# Designing a minibinder against an archaeal CoA pyrophosphatase

The target is CoA pyrophosphatase from a Thermoproteota archaeon.

Target sequence: MKRRAAVAVVLKDIGDLEILLVKRKERQQDPWSGQVAFPGGIQKGQEYLLQTAIRETKEETGISLSIEDVVGSLTPTFPKNDPRIEVIPFVFFLSKEPKSKPGDEIELCKWVSIKELLSNKRDFKLPDDRTVPAFILENLVVWGMTYGILLDLFEFLGDLKIQI

Starting binder: MSIREAFLERLLELLRRGLPVLRRAAEERARGEYTPERASIVLEFGGRAFEFPPPASFSGPELERVIAHYEREIERVARALREAR

Folding the sequences together gives this model.
Amino acid sequence: MKRRAAVAVVLKDIGDLEILLVKRKERQQDPWSGQVAFPGGIQKGQEYLLQTAIRETKEETGISLSIEDVVGSLTPTFPKNDPRIEVIPFVFFLSKEPKSKPGDEIELCKWVSIKELLSNKRDFKLPDDRTVPAFILENLVVWGMTYGILLDLFEFLGDLKIQI
Amino acid sequence: MSIREAFLERLLELLRRGLPVLRRAAEERARGEYTPERASIVLEFGGRAFEFPPPASFSGPELERVIAHYEREIERVARALREAR
């Protein structure tokens, strides 16, 4: 039985175009902890998936998204390590600077410029010695499903000849 | 064209394409003629799909708020593009 999840791809344009990412707290003895992700989580109860994205973003970042901030969703994706979970990425666009505060399981919330991400694309070696494509910033390594969602977003923009 | 300009142009296109769909759904609801459909608008640019939220996922008052927000954002984004050019 598939479980459904939503993530919030939150963009703002205040001088520069930025995307919200979170870094989850690291756990001792788990070299896979501390992953960078979009805010999000598993659907609960009778809520719609859009409500999942809004709820989880509030819990994880303190940001109160509204349904009117939504502009659409990207193609559903599946984490390789758990393909039973269908993840819907909802795209939100904010015209005001929100206040944020990391939730209990979140090390930090960061607005990252799209320009900075595109300038820092390179291979990254995982703890199990695999090499994967990533965006590598000062304290953030973006790989896996989050990387794939970012590529989907950027390729969606690609018909406008965006330089990489 | 800067990355920001390209994104704003795409965003403006999405808002402009989505607004008539939302308005039609609101009008159909007001006449008691709305038939919920599973289908959503899928925008295909560069071989990628961008699925627009189906109107059935909003309550009537929520749909009206989304429409009003789209109208304001279209104006704001268009202005931001003019200023960037």

All structures and effects described here come from computed predictions, not measurements.

## 1. What does Ala49Ser do?

It is predicted to improve binding and becomes the running best. On the binder's second strand, alanine only grazes target Leu74 and Thr75. Serine hydrogen-bonds to Thr75, including backbone to backbone, which probably secures the pairing of the strands.

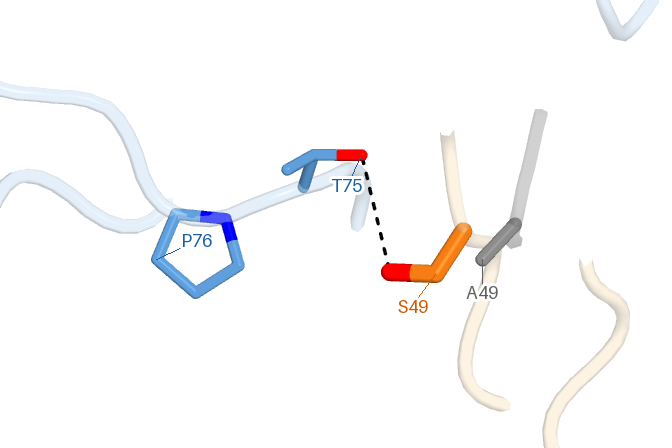
Ala49Ser beside target Thr75 and Pro76, with the old side chain gray, the new one orange and target residues blue. Only one of the repeated predictions is pictured each time, with dashes for its possible hydrogen bonds; the description keeps to bonds found in a majority of the models.

## 2. How does Phe50Leu fare?

This variant is a poorer predicted binder and is set aside. Like the ring it replaces on the second strand, leucine reaches target Gly72, Ser73, Leu74 and Phe156, but it trades Val71 for Val91. Binder Ser49 loses its backbone bonds to target Thr75, suggesting that the ring helps position the strand.

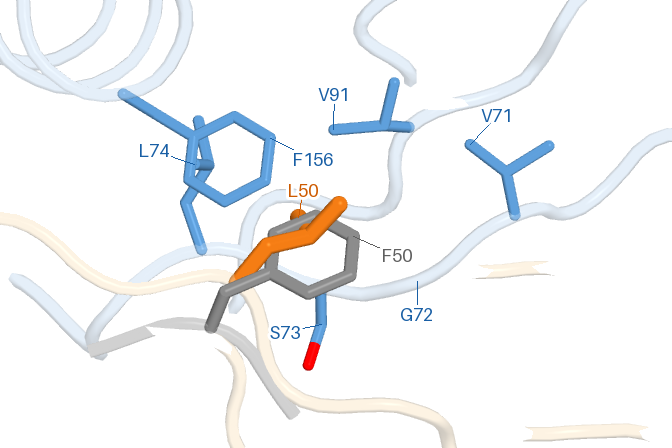
Phe50Leu with target Val71, Gly72, Ser73, Leu74, Val91 and Phe156.

## 3. What comes of Glu51Leu with Pro53Val?

The pair is predicted to impair binding and is dropped. Binder position 51 keeps its backbone bond to target Ser73. In the following loop, proline rests against target Val70, Val71 and Gly72, whereas valine only brushes Ser73. That lost packing is a plausible cause, though neither mutation is isolated.

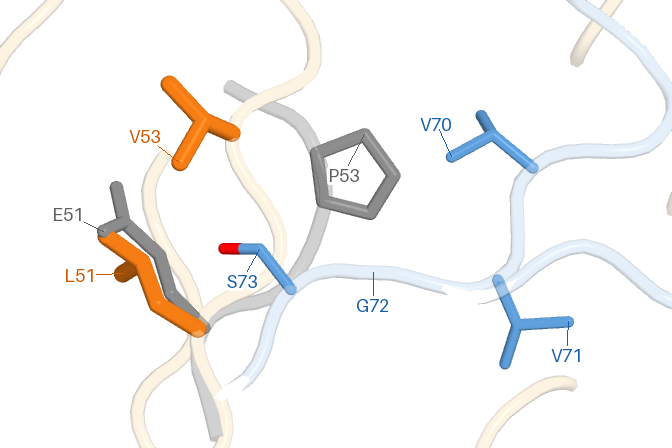
Glu51Leu and Pro53Val with target residues Val70 to Ser73.

## 4. What happens with Ser57Leu?

The variant is expected to be a stronger binder and takes over as the running best. Serine in this binder loop has no lasting target contact, while leucine reaches target Tyr48. The added nonpolar surface apparently outweighs the loss of a Ser49 hydrogen bond and a Val66 contact elsewhere on the binder.

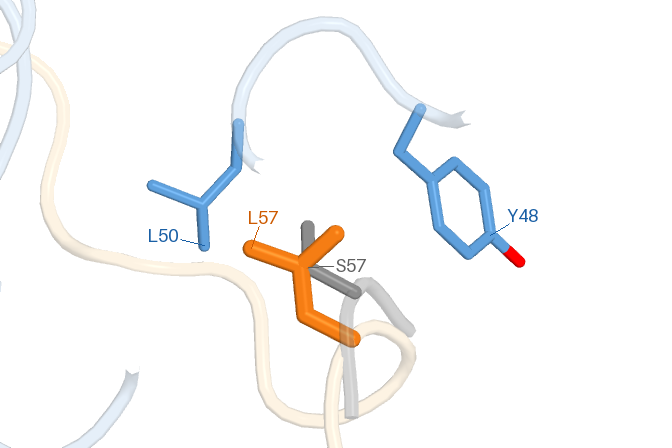
Ser57Leu with target Tyr48 and Leu50.

## 5. How do Leu11Asp and Val66Ile fare together?

They are predicted to impair binding severely and are discarded. In the running best, Leu11 on the first helix lies against target Val71 and Phe93, and Val66 on the second meets target Glu68. The variant cannot be placed reliably, so its contacts are unknown. Burying a charge on a nonpolar patch is the likelier problem, but that is an inference.

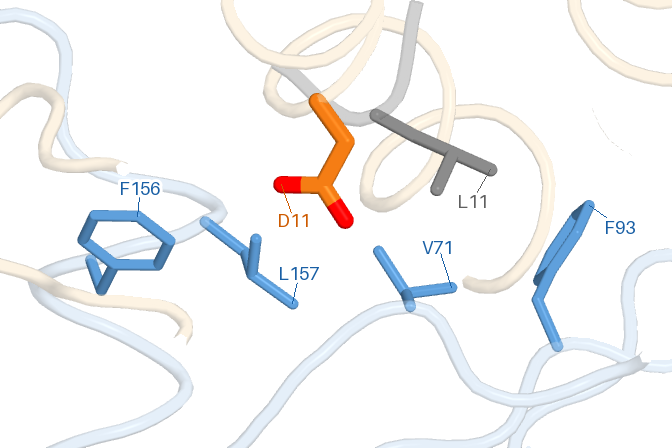
Leu11Asp, laid onto the earlier pose, with target Val71, Phe93, Phe156 and Leu157.

## 6. What does Phe50Leu do with Leu57 present?

Here it gives a much poorer predicted binder and is not kept. Leucine gains target Ser73, Leu74 and Val91 but loses Val71. Binder Ser49 again gives up its backbone bonds to target Thr75, and binder Tyr70 its bond to target Val70. Touching more residues does not seem to replace the ring's fit.

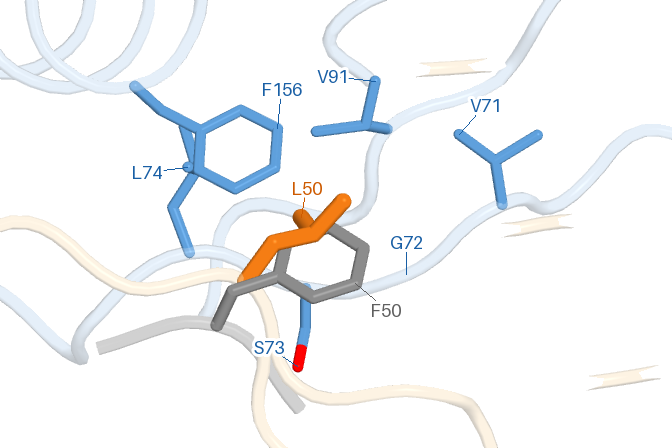
Phe50Leu with target Val71, Gly72, Ser73, Leu74, Val91 and Phe156.

## 7. What follows from Ala6Thr with Phe52Ile?

A much weaker binder is expected, so the running best stands. Both binder positions touch the target only lightly before and after, 6 near Leu157 and 52 near Val71. Binder Tyr70 loses its bond to target Val70 and binder Leu14 leaves target Val71, but the contacts hardly explain so large an effect.

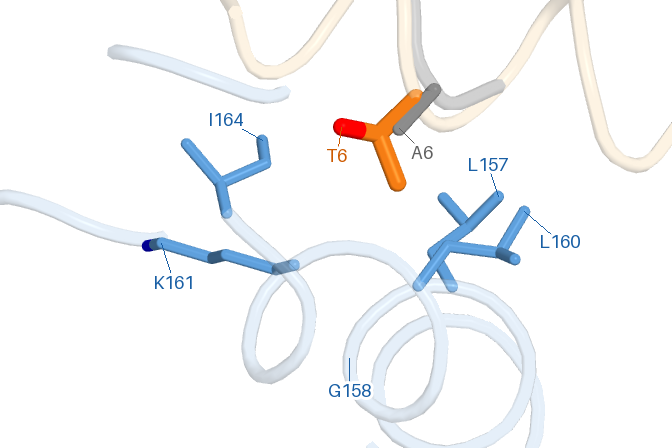
Ala6Thr with target Leu157, Gly158, Leu160, Lys161 and Ile164.

## 8. What does His69Tyr change?

It is predicted to impair binding sharply and is dropped. On the second helix, tyrosine keeps histidine's contact with target Glu68, adds Asp69 and hydrogen-bonds to the Phe93 backbone. However, binder Ile3, Leu14 and Leu57 each lose a contact. Accommodating the larger ring may disturb the fit elsewhere.

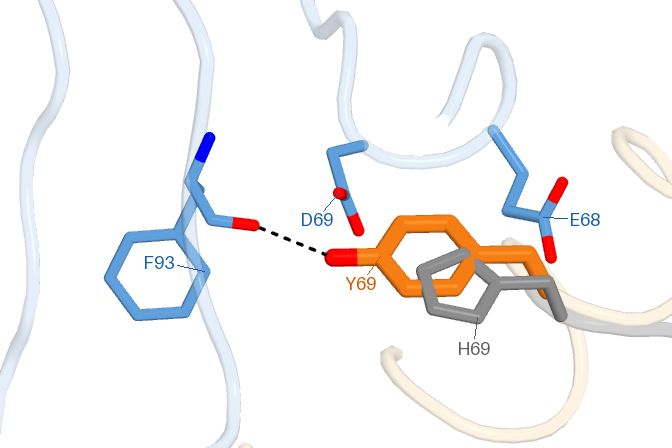
His69Tyr with target Glu68, Asp69 and Phe93.

## 9. How does Leu14Phe with Phe50Val turn out?

The variant is a far poorer predicted binder and is left behind. Both original residues contact target Val71 and Phe156. Now the binder shifts, with Phe14 keeping only Val71 and Val50 only Gly72. Binder Leu43 also leaves target Phe156, so the pair appears to break up a nonpolar cluster.

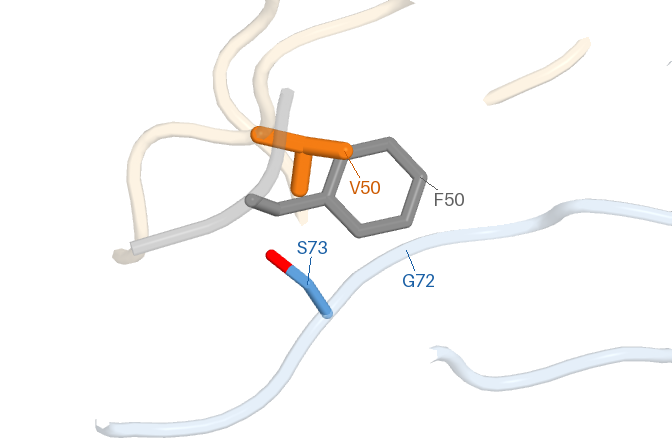
Phe50Val with target Gly72 and Ser73, the old binder laid onto the new pose.

## 10. What is the effect of Phe7Pro with Glu51Asp?

Predicted binding is impaired, and neither mutation is kept. Binder position 7 retains target Leu17 and Leu157 but exchanges Leu11 for Leu160, while Asp51 preserves the backbone bond to target Ser73. Proline is small and tends to distort helices, making it the more likely, though unproven, cause.

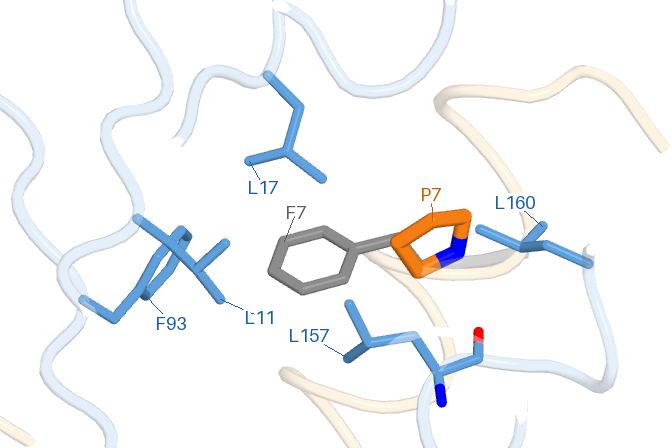
Phe7Pro with target Leu11, Leu17, Phe93, Leu157 and Leu160.

## 11. What about Leu8Met?

Predicted binding is essentially unchanged, and the running best stays. From the first helix, flexible methionine settles against target Asp13 and Phe93, which leucine only skims. The closer contact brings no evident benefit.

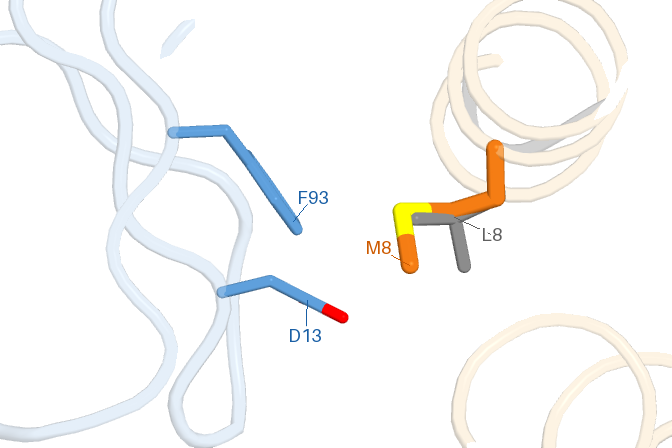
Leu8Met with target Asp13 and Phe93.

## 12. What do Ala6Leu and Glu51Phe do?

Together they make a poorer predicted binder and are set aside. Binder Leu6 only grazes target Leu157, while Phe51 keeps the Ser73 backbone bond and adds contact with target Leu74. Binder Leu11 and Leu14 both leave target Val71, and Ser49 loses its backbone pairing with target Thr75. These losses may outweigh the gain.

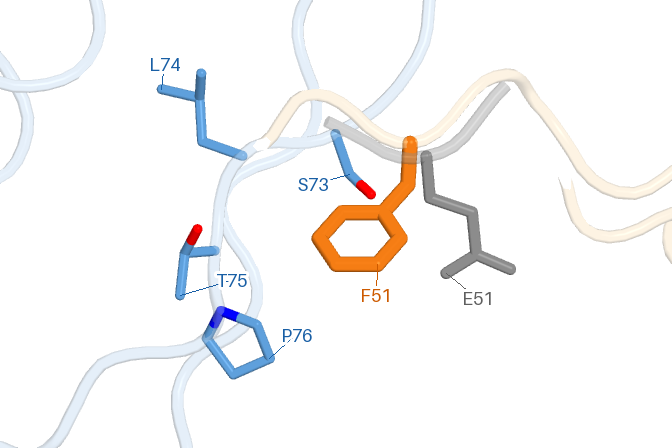
Glu51Phe with target residues Ser73 to Pro76.

## 13. What happens with Met1Gln?

The variant is expected to bind about as well as the running best, which remains in place. Neither side chain at the binder's tip holds a steady target contact, consistent with a position that matters little.

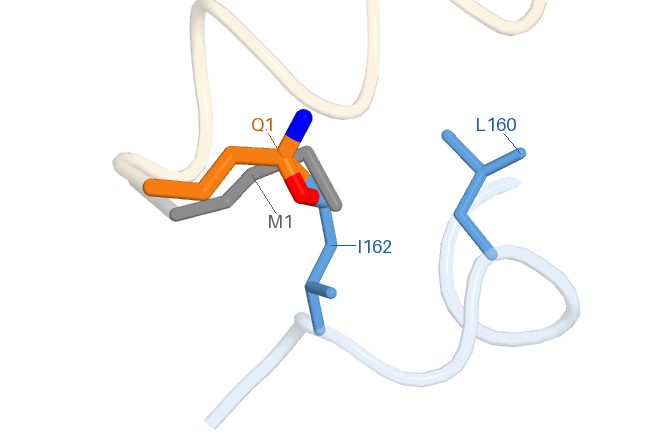
Met1Gln with target Leu160 and Ile162.

## 14. How does Arg10Phe fare?

It is expected to be a weaker binder and is dropped. From the first helix, arginine hydrogen-bonds to the backbone of target Phe156 and lies against Leu157. Phenylalanine contacts Phe156 and Leu160 but cannot donate that bond, and binder Leu14 loses target Phe156. A polar tip seems useful at the end of this target helix.

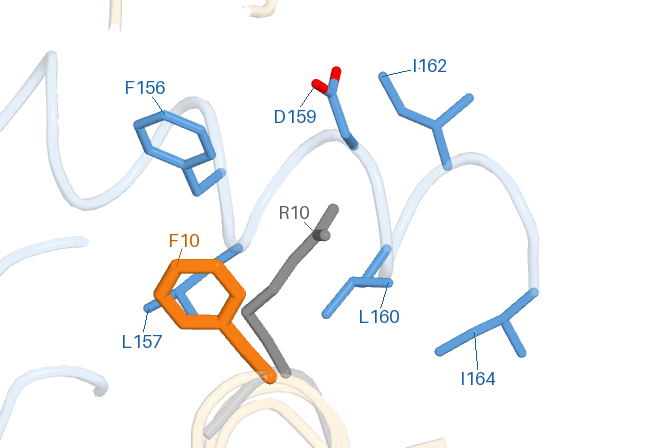
Arg10Phe with target Phe156, Leu157, Asp159, Leu160, Ile162 and Ile164.

## 15. What comes of Phe45Tyr with Val77Ile?

The pair is predicted to improve binding, and both mutations enter the running best. On the first strand, Tyr45 keeps target Phe156 and adds Glu155, a polar neighbor that may suit its hydroxyl. On the second helix, the larger Ile77 turns a glancing contact with target Phe93 into real packing. Binder Leu57 also moves from target Tyr48 to Leu50. Either mutation, or both, could supply the gain.

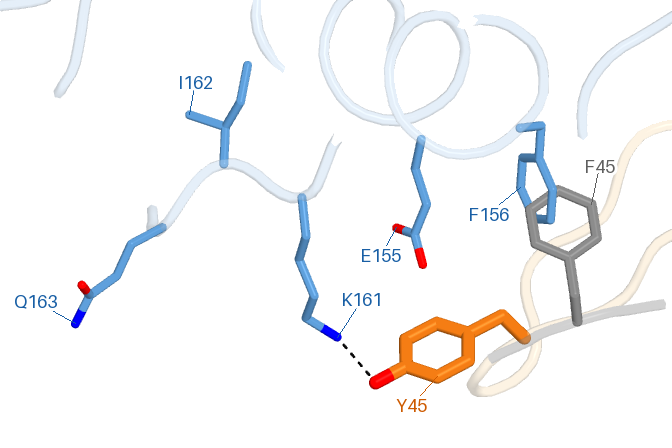
Phe45Tyr with target Glu155, Phe156, Lys161, Ile162 and Gln163.

## 16. What follows from Phe7Ile with Leu15Tyr?

Predicted binding stays about level, so neither is carried forward. Binder Ile7 keeps target Leu17, Ile114 and Leu157, losing Leu153, Phe154 and Gly158 while gaining Leu160. Tyr15 reaches target Phe93, where leucine has no stable contact. The two changes may offset each other, or both may be neutral.

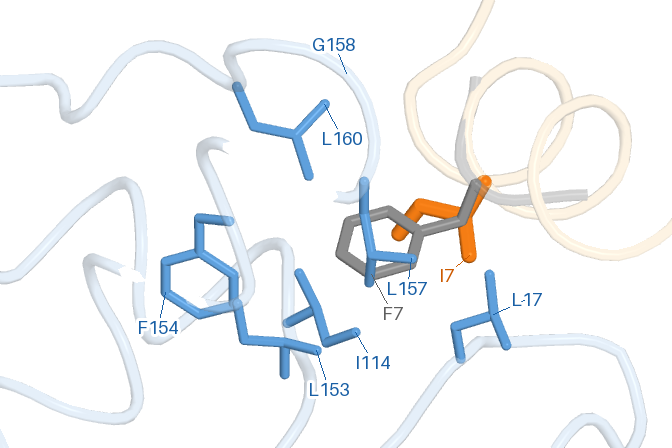
Phe7Ile with target Leu17, Ile114, Leu153, Phe154, Leu157, Gly158 and Leu160.

## 17. What do Phe50Tyr and Pro53Arg do?

They give a far poorer predicted binder and are discarded. The binder shifts: Tyr50 leaves the site lined by target Gly72, Leu74, Val91 and Leu157 and only brushes Asp152, Glu155 and Phe156. Arg53 loses proline's hold on target Val70 to Gly72. Both mutations bring polar groups to largely nonpolar sites, so either could be responsible.

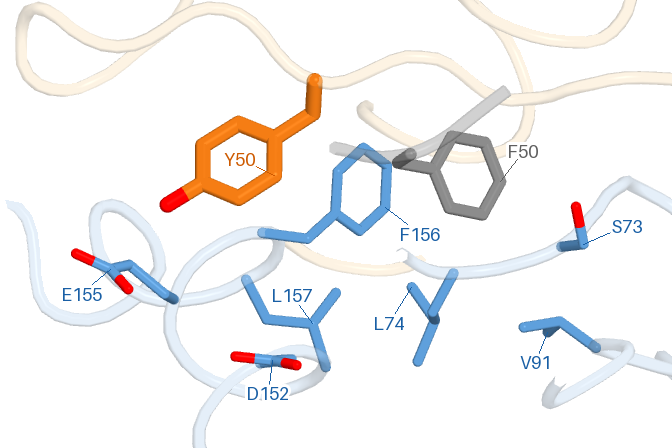
Phe50Tyr with target Ser73, Leu74, Val91, Asp152, Glu155, Phe156 and Leu157.

## 18. What is the effect of Pro53Gly?

It is predicted to impair binding greatly and is not kept. Glycine forms a backbone bond with target Val71 but has no ring to rest on Val70 to Gly72. With the valine and arginine variants, this suggests that proline supplies both a close fit and a stiff loop.

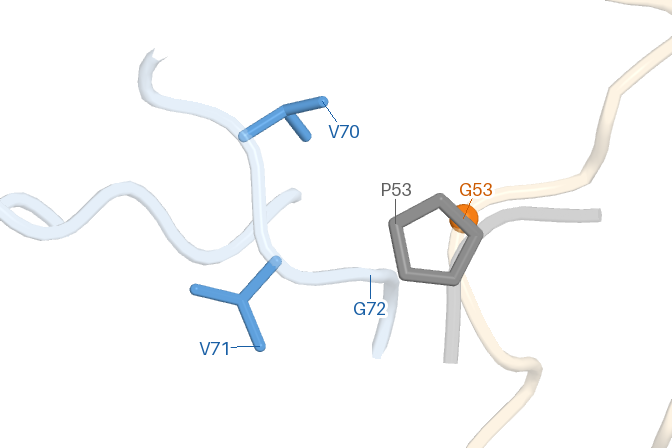
Pro53Gly with target Val70, Val71 and Gly72.

## What does this target want from a binder?

The best design overall is variant 15, carrying Phe45Tyr, Ala49Ser, Ser57Leu and Val77Ile. It is a far better predicted binder than the start, with a confidently modelled interface.

Final binder: MSIREAFLERLLELLRRGLPVLRRAAEERARGEYTPERASIVLEYGGRSFEFPPPALFSGPELERVIAHYEREIERIARALREAR

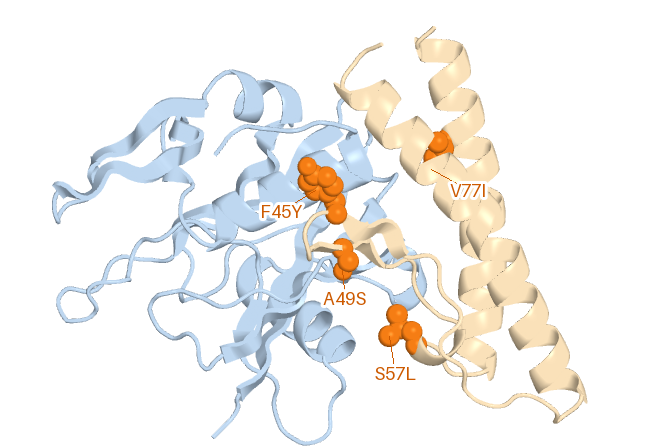
The final complex, with the target pale blue, the binder pale orange and side chains that differ from the start as orange spheres.

The predictions favor a binder strand paired with target Ser73 and Thr75 through positions 51 and 49, with serine preferred to alanine at 49. They favor phenylalanine at binder position 50, between the target's strand and Phe156, and proline at 53 against target Val70 to Gly72.

Nonpolar side chains surround this center: binder Phe7 near target Leu17 and Leu157, Leu11 on target Val71 and Phe93, and Leu57 near target Tyr48 or Leu50. Binder Tyr45 and Ile77 are favored as a pair. At the polar rim, binder Arg10 bonds to the target Phe156 backbone. Binder Arg4, Arg48 and Arg65 form modelled salt bridges with the target's acidic residues, though their value is untested.

The predictions argue against replacing binder Phe50 or Pro53, and against phenylalanine at 10 or tyrosine at 69. Less directly, they discourage a charge at 11 or proline at 7. An added contact is favored only when the existing fit largely survives.